The target is a plasmid stabilization system family protein from Desulfovibrionaceae.

Target sequence: MSNRRVRWLRLALRDMDAIMEHIAKDDAATAHEVASRILQACNTLSHSSERGRAGRVPGTRELVMVALPYIVAYRVVRDEVHILRVLHHRMQRSS

Starting minibinder sequence: MVKDKIDEIVETSKTKKEAIKKGNELAEELLKIPDKKLAFAAYGLLFLGLYVKMDEKGLDSEEDMEEVQKGFQDFYAEADKILANQ

Nothing here is measured in the laboratory; the structures and the binding effects are all computational predictions.

## Variant 1: V52S

Here we examine V52S, in the binder's third helix. Predicted binding is greatly diminished relative to the starting design, our first reference. In that design, Val52 rests against Arg14 and Asp17 of the target. With serine, the binder cannot be placed reliably, so we have no new contacts to read. A plausible inference is that this spot needs nonpolar bulk, which a small hydroxyl side chain cannot supply. We keep valine.

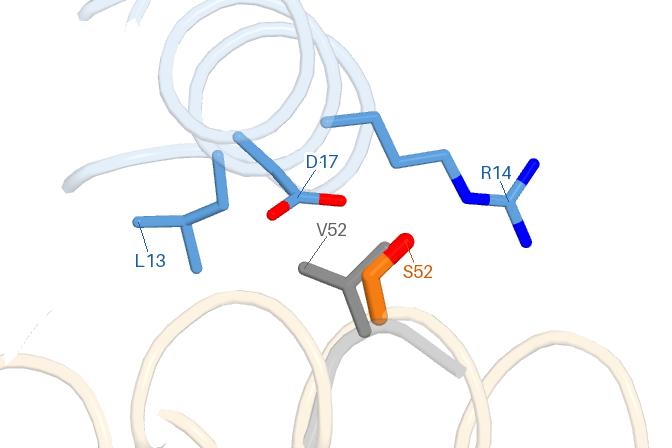
V52S is shown with the old side chain in gray, the new one in orange, and target residues Leu13, Arg14 and Asp17 in blue. Dashes in these pictures mark polar contacts in a single prediction; only those that persist from model to model count as bonds in the text.

## Variant 2: A79S

Introduced into the binder's fourth helix, A79S gives an improved predicted affinity. Alanine only grazes the target's His32, whereas serine forms a hydrogen bond with it. Meanwhile, the binder's Asp80 gives up its own hydrogen bond to that histidine. So His32 changes partners, and the result suggests that serine is the better placed one. We carry A79S forward in the new reference.

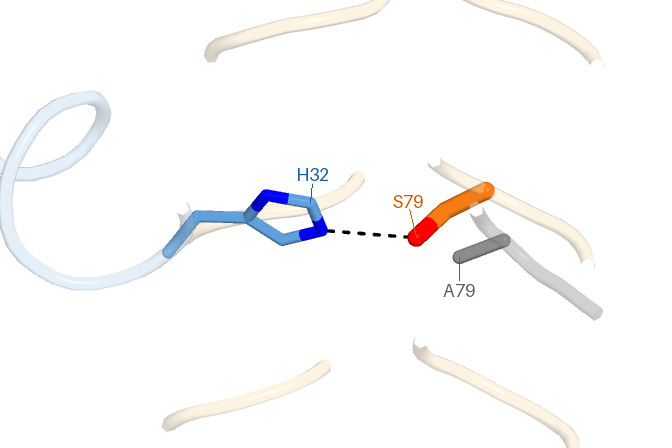
A79S is shown beside the target's His32.

## Variant 3: Y76F

Our note on Y76F, also in helix 4, is that it makes the binder bind worse in the prediction. Tyr76 lies against the target's His32, Ala35, Ser36 and Leu39. Phenylalanine, the same ring without the hydroxyl, keeps all of these and also reaches the target's Met20. No hydrogen bond is seen to be lost, so the contacts don't explain the decline. Tyrosine stays.

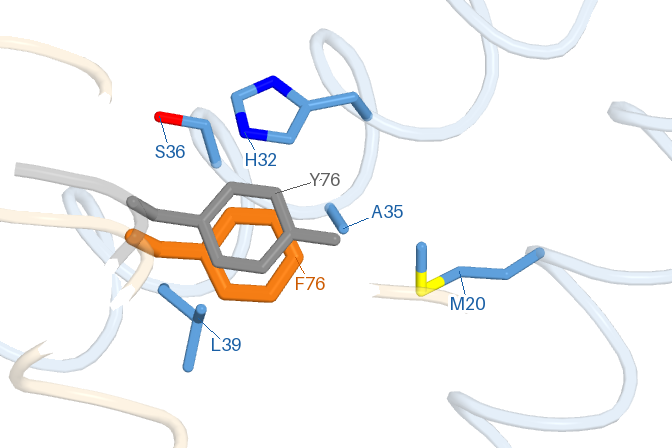
Y76F appears among target residues Met20, His32, Ala35, Ser36 and Leu39.

## Variant 4: Q69R

Here we look at Q69R, in helix 4. Computed binding is diminished by it. Gln69 sits along a target strand, touching Arg7 and Trp8 and hydrogen bonding to the backbone of Val6 and Trp8. Arginine keeps most of that, but loses the bond to Trp8 and brings its positive charge near the target's Arg5. Repulsion on this already basic strand may add to the cost of the missing bond. The reference is unchanged.

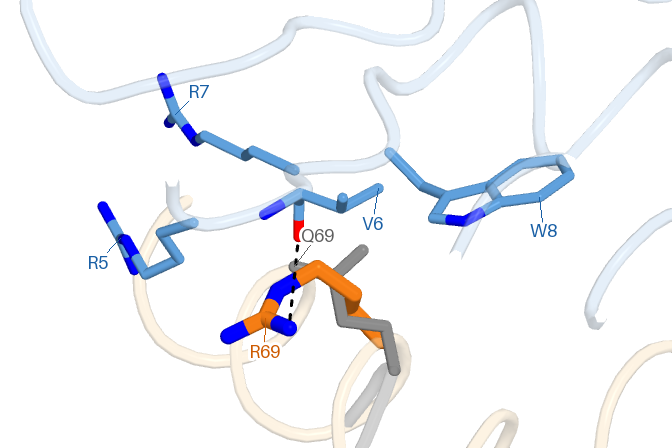
Q69R is drawn with the target's Arg5, Val6, Arg7 and Trp8.

## Variant 5: L45K

Placed in helix 3, L45K gives a severely compromised predicted affinity. Leu45 covers the target's Met20 and Ala24. Lysine leaves that nonpolar patch to form salt bridges with the target's Asp17 and Glu21, and the binder's Glu56 also pairs with the target's Arg14. Why aren't those gains enough? Probably because exposed charges are already well served by water, so pairing them repays little of the lost hydrophobic contact. We keep leucine.

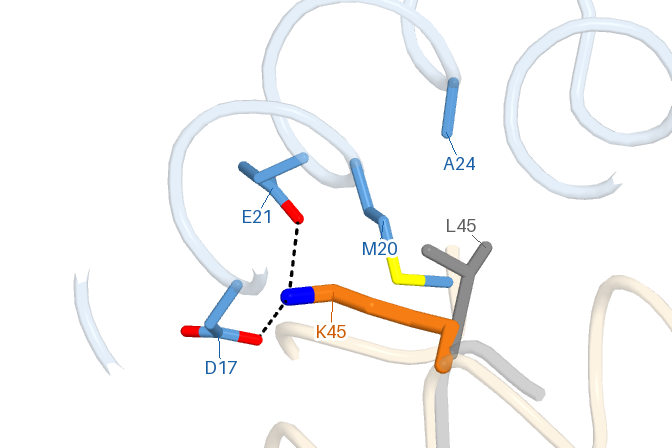
L45K is shown with target residues Asp17, Met20, Glu21 and Ala24.

## Variant 6: Y76Q

For Y76Q, in helix 4, the prediction is a binder that binds far worse. The tyrosine ring spans the target's His32, Ala35, Ser36 and Leu39, and with glutamine in its place no trustworthy arrangement of the complex emerges. We can infer that a flexible, polar amide is a poor stand-in for a broad aromatic face against this helix. The substitution is dropped.

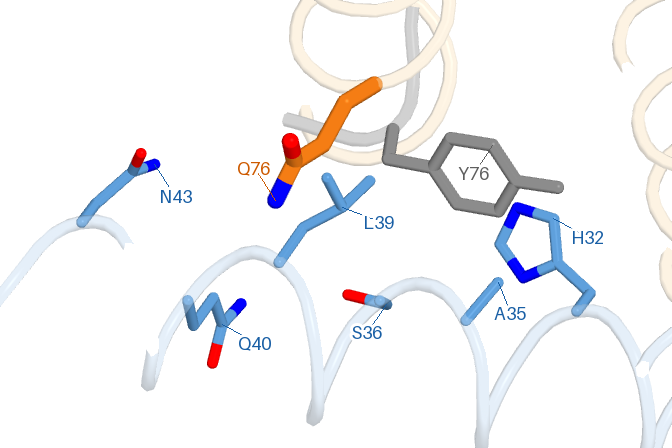
Y76Q is laid onto the earlier design's pose, beside the target's His32, Ala35, Ser36, Leu39, Gln40 and Asn43.

## Variant 7: K37N

Here we consider K37N, in helix 3. Modelled binding is weakened by it. Lys37 leans on the target's Ala29 and forms a salt bridge with its Glu33. Asparagine, shorter and uncharged, loses the bridge and only brushes Ala29. Reach and charge disappear together, so this variant cannot tell us which matters more. Lysine remains in the reference.

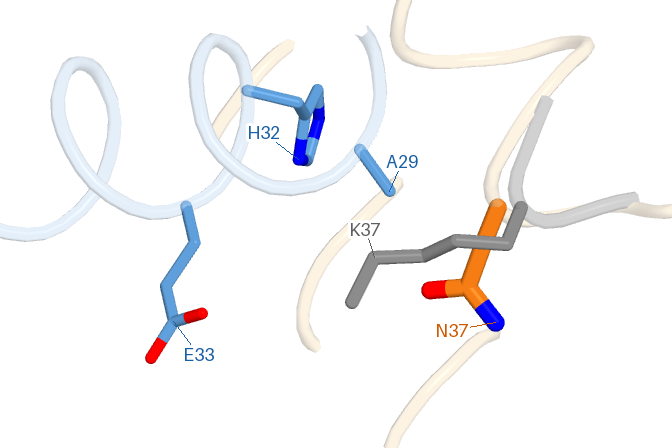
K37N appears with the target's Ala29, His32 and Glu33.

## Variant 8: Q69S

Introduced into helix 4, Q69S gives a greatly improved predicted affinity. Serine gives up glutamine's contacts with the target's Val6 and Arg7, but still touches Trp8 and hydrogen bonds to its backbone. Around it, the binder's Phe72 gains contact with the target's Trp8 and Leu13, and the binder's Val68 also reaches Leu13, although its Gln73 loses a hydrogen bond to the target's Asn43.

One reading is that the shorter side chain keeps the useful backbone bond while letting nonpolar neighbours settle closer. The reference now carries A79S and Q69S.

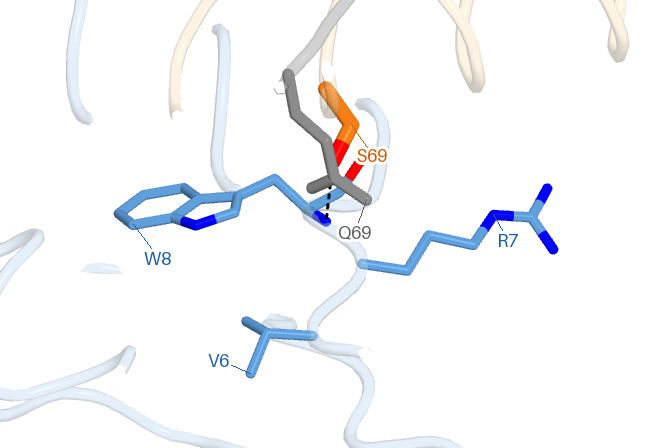
Q69S is drawn beside target residues Val6, Arg7 and Trp8.

## Variant 9: L48Y

Our note on L48Y, in helix 3, is that it makes predicted binding far worse. Leu48 nestles among the target's Leu13, Met16 and Asp17. The tyrosine variant yields no dependable model of the complex, so any explanation is tentative. Most likely the site fits leucine closely and cannot accommodate a larger, rigid ring with a polar tip. We keep leucine.

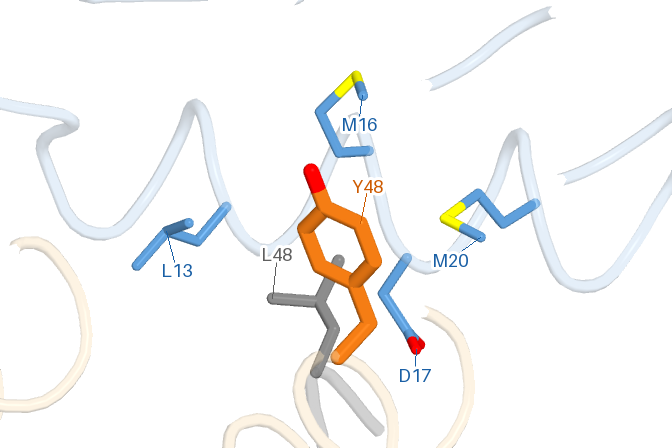
L48Y is shown with the target's Leu13, Met16, Asp17 and Met20.

## Variant 10: L45A

Here we examine L45A, in helix 3. Predicted binding is diminished by it. Where leucine presses against the target's Met20 and Ala24, alanine hardly reaches Met20. Unlike lysine at this position, it introduces no charge, which suggests that simply uncovering the hydrophobic patch has a cost. The reference stays as it is.

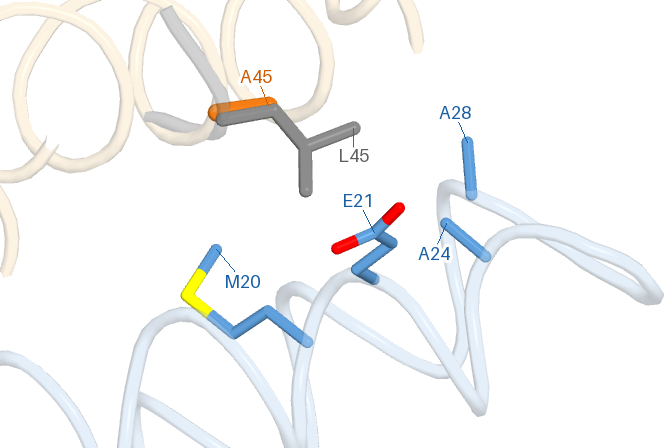
L45A appears with target residues Met20, Glu21, Ala24 and Ala28.

## Variant 11: L83Y

Placed near the end of helix 4, L83Y gives a reduced computed affinity. Leucine scarcely meets the target's His32, and tyrosine makes fuller contact with it. Elsewhere, however, the binder's Lys37 comes off the target's Ala29, and the binder's Met65 comes off the target's Arg10. The larger ring may shift how the whole binder sits, buying a local contact at the expense of others. We leave it behind.

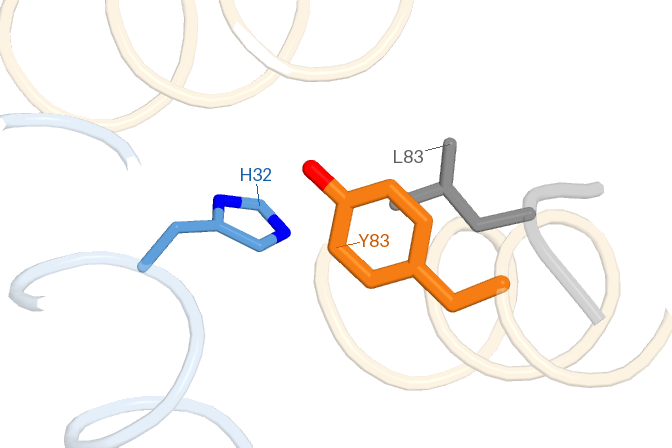
L83Y is drawn next to the target's His32.

## Variant 12: V52P

For V52P, in helix 3, the expectation is a binder that binds far worse. Valine lies against the target's Arg14 and Asp17, while the proline variant has no bound position we can trust. Proline lacks the backbone amide hydrogen that a helix uses for its internal bonds, so it may distort helix 3 as well as removing valine's fit. Valine stays.

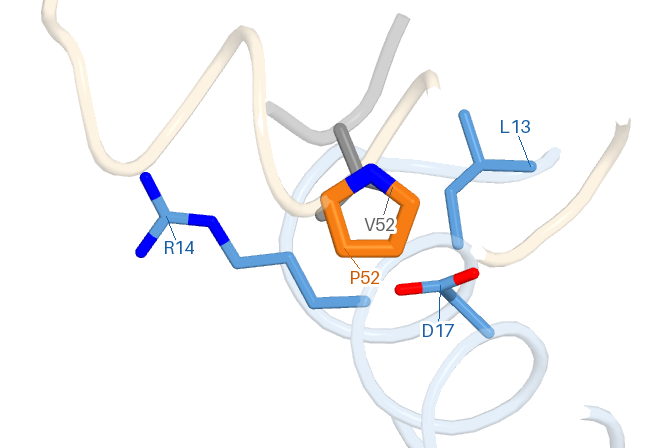
V52P is laid onto the earlier design's pose, with target residues Leu13, Arg14 and Asp17.

## Variant 13: L45Y

Here we take L45Y, again in helix 3. Modelled binding is lowered by it. Tyrosine keeps leucine's contact with the target's Met20 but trades Ala24 for Glu21. At the target's Leu13, the binder's Met65 also takes over from its Val68. Lysine, alanine and tyrosine all let go of Ala24, which suggests that a medium aliphatic side chain best spans this patch. We retain leucine.

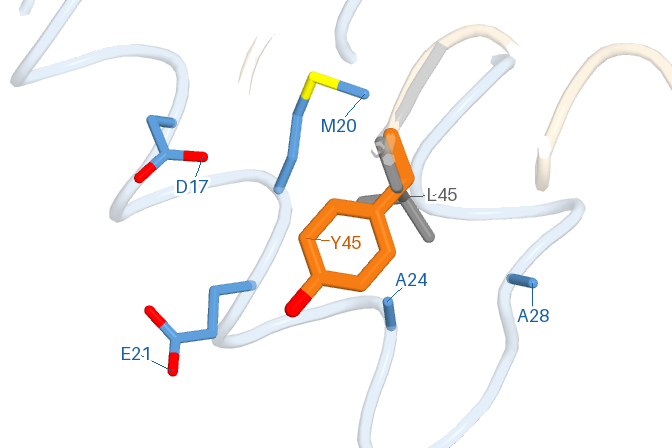
L45Y is shown among the target's Asp17, Met20, Glu21, Ala24 and Ala28.

## Variant 14: K37M

Introduced into helix 3, K37M gives a predicted affinity that is roughly conserved. Methionine loses lysine's salt bridge to the target's Glu33, but stays against Ala29 and adds contact with the target's His32. Set beside the asparagine result, this suggests that the charge is dispensable if a long side chain supplies enough packing. With no clear gain, the reference keeps lysine.

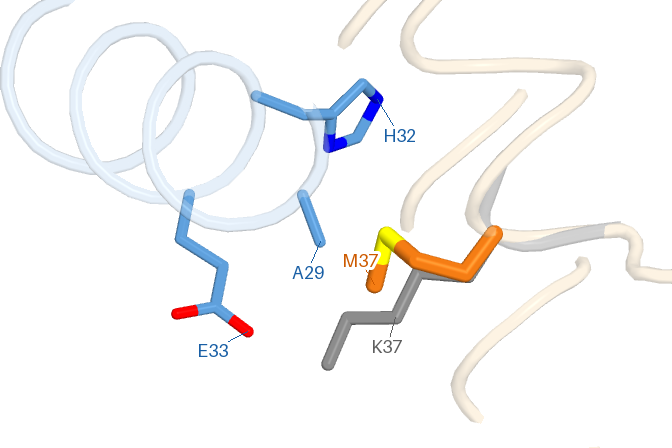
K37M appears beside target residues Ala29, His32 and Glu33.

## Variant 15: D60V

Our note on D60V, in the loop between helices 3 and 4, is that it makes the binder bind better in the prediction. Asp60 has no lasting contact with the target, whereas Val60 hydrogen bonds to the target's Arg10 through its backbone. The binder also gains a backbone hydrogen bond from Gly49 to the target's Asp17. Its Gln73 meets the target's Leu39, and its Tyr51 replaces Val68 against the target's Leu13.

Notice that valine's side chain cannot make hydrogen bonds. Its effect is probably indirect, through the shape of the loop and the seating of the adjoining helices. D60V joins Q69S and A79S in the reference.

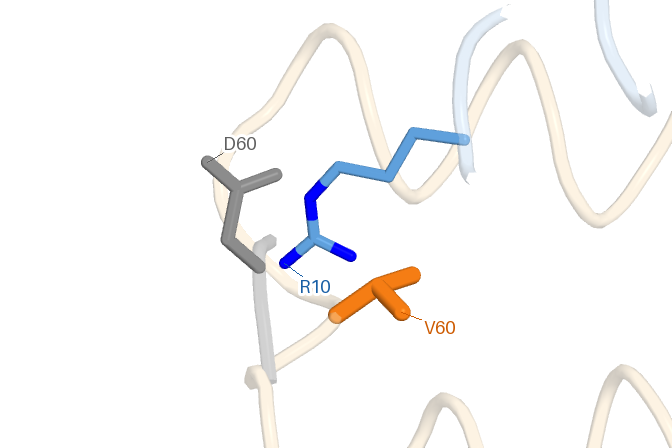
D60V is drawn with the target's Arg10.

## Variant 16: A41I

Here we examine A41I, in helix 3. Computed binding is diminished by it. Ala41 fits against the target's Ala28 and His32, and isoleucine keeps both while adding Ala29. The contacts alone don't account for the loss, though a bulky, branched side chain may hold closely approaching helices apart. We keep alanine.

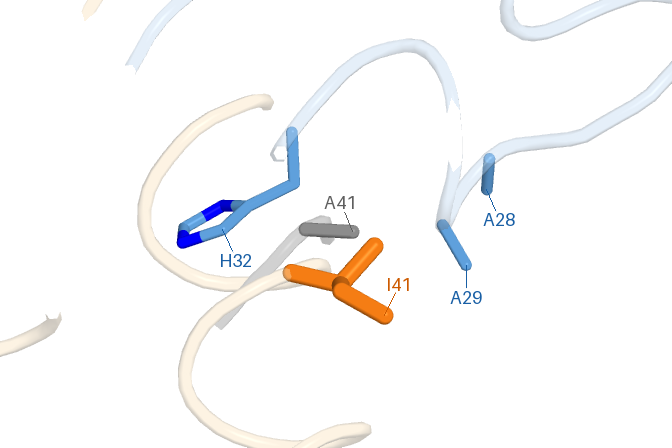
A41I is shown with target residues Ala28, Ala29 and His32.

## Variant 17: Y76F

Introduced into helix 4 of the present reference, Y76F gives an essentially conserved predicted affinity. Either ring lies against the target's His32, Ala35, Ser36 and Leu39. Elsewhere, the binder's Leu45 gains the target's Glu21 and its Tyr51 hydrogen bonds to the backbone of the target's Arg10, while its Ala41 loses His32. This same substitution is unfavorable without Q69S and D60V, so the hydroxyl's value seems to depend on the surrounding design. Tyrosine stays.

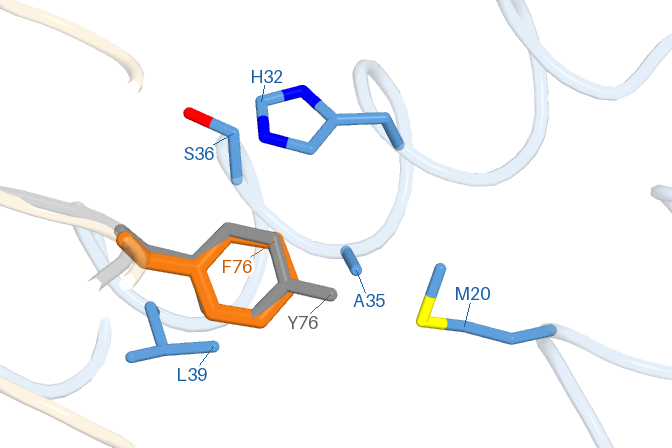
Y76F appears with the target's Met20, His32, Ala35, Ser36 and Leu39.

## Variant 18: Y51D

For Y51D, in helix 3, the prediction is a binder that binds worse. Tyr51 rests on the target's Leu13, while aspartate finds no stable partner. The binder also loses the backbone bonds from Gly49 and Val60 to the target's Asp17 and Arg10, and its Met65 leaves Arg10. In exchange, binder residues Val52, Asp55 and Glu66 gain contacts with the target's Leu13, Arg10 and Arg7, respectively. The ring may therefore help seat this whole region, and we keep it.

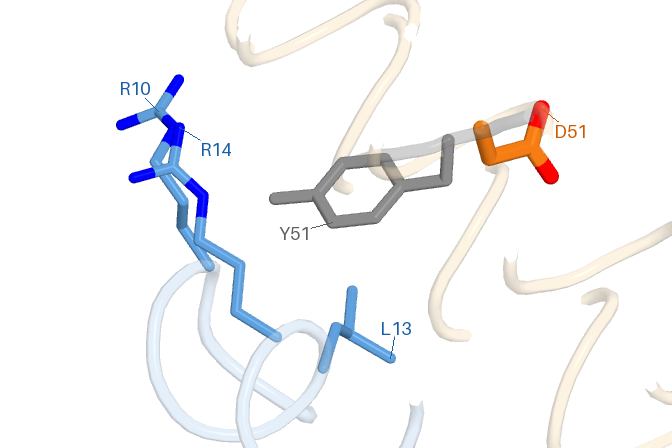
Y51D is drawn beside target residues Arg10, Leu13 and Arg14.

## Variant 19: D80T

Here we look at D80T, in helix 4. Predicted binding is largely unaffected by it. Asp80 hydrogen bonds to the target's Ser36 and Gln40. Threonine merely skims Ser36, while the binder's Phe40 gains contact with the target's His32. Either those hydrogen bonds contribute little, or the new packing makes up for them. The reference keeps aspartate.

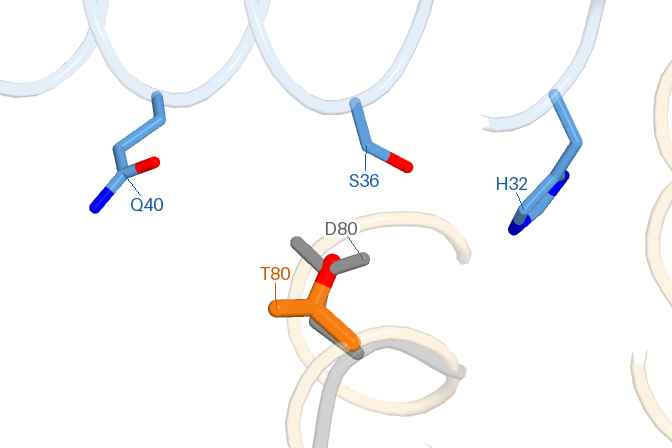
D80T is shown with the target's His32, Ser36 and Gln40.

## The resulting design

The best design in the series carries D60V, Q69S and A79S. It is predicted to bind far better than the starting design, and its interface is modelled with confidence.

Final sequence: MVKDKIDEIVETSKTKKEAIKKGNELAEELLKIPDKKLAFAAYGLLFLGLYVKMDEKGLVSEEDMEEVSKGFQDFYAESDKILANQ

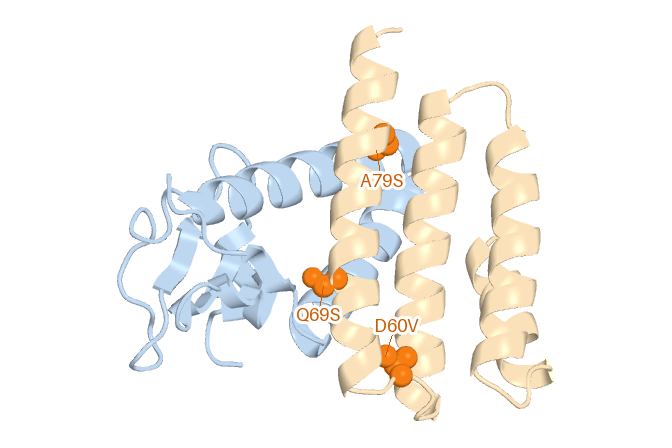
The whole final complex is shown with the target in pale blue, the binder in pale orange, and the side chains that differ from the start as orange spheres.

So what does this target want from a binder? The predictions favor a closely fitted nonpolar core on helices 3 and 4. On helix 3, that means aliphatic side chains: Leu45 over the target's Met20 and Ala24, Leu48 against its Leu13, Met16 and Met20, and Val52 beside its Arg14 and Asp17. The binder's Ala41 does better small, and its Tyr51 adds a ring against Leu13. Helix 4 supplies aromatic faces, with Phe72 against the target's Trp8, Leu13, Met16 and Leu39, and Tyr76 along the target helix from His32 to Leu39. The case for Phe72 rests on contacts alone, since no variant changes it.

Around that core, the predictions favor small hydrogen-bonding side chains: Ser69 for the backbone of the target's Trp8, and Ser79 for its His32. They also prefer valine to aspartate at loop position 60, where the binder's backbone meets the target's Arg10. Binder position 37 accepts a long side chain, charged or not, and position 80 tolerates threonine.

They disfavor shrinking, enlarging or adding polarity to the aliphatic core, putting proline in helix 3, and removing the ring at binder position 51 or 76. They also argue against extra bulk at binder positions 41 and 83, and against positive charge near the target's Arg5. Across these variants, preserving the fit of the core is a better guide to predicted binding than adding a contact.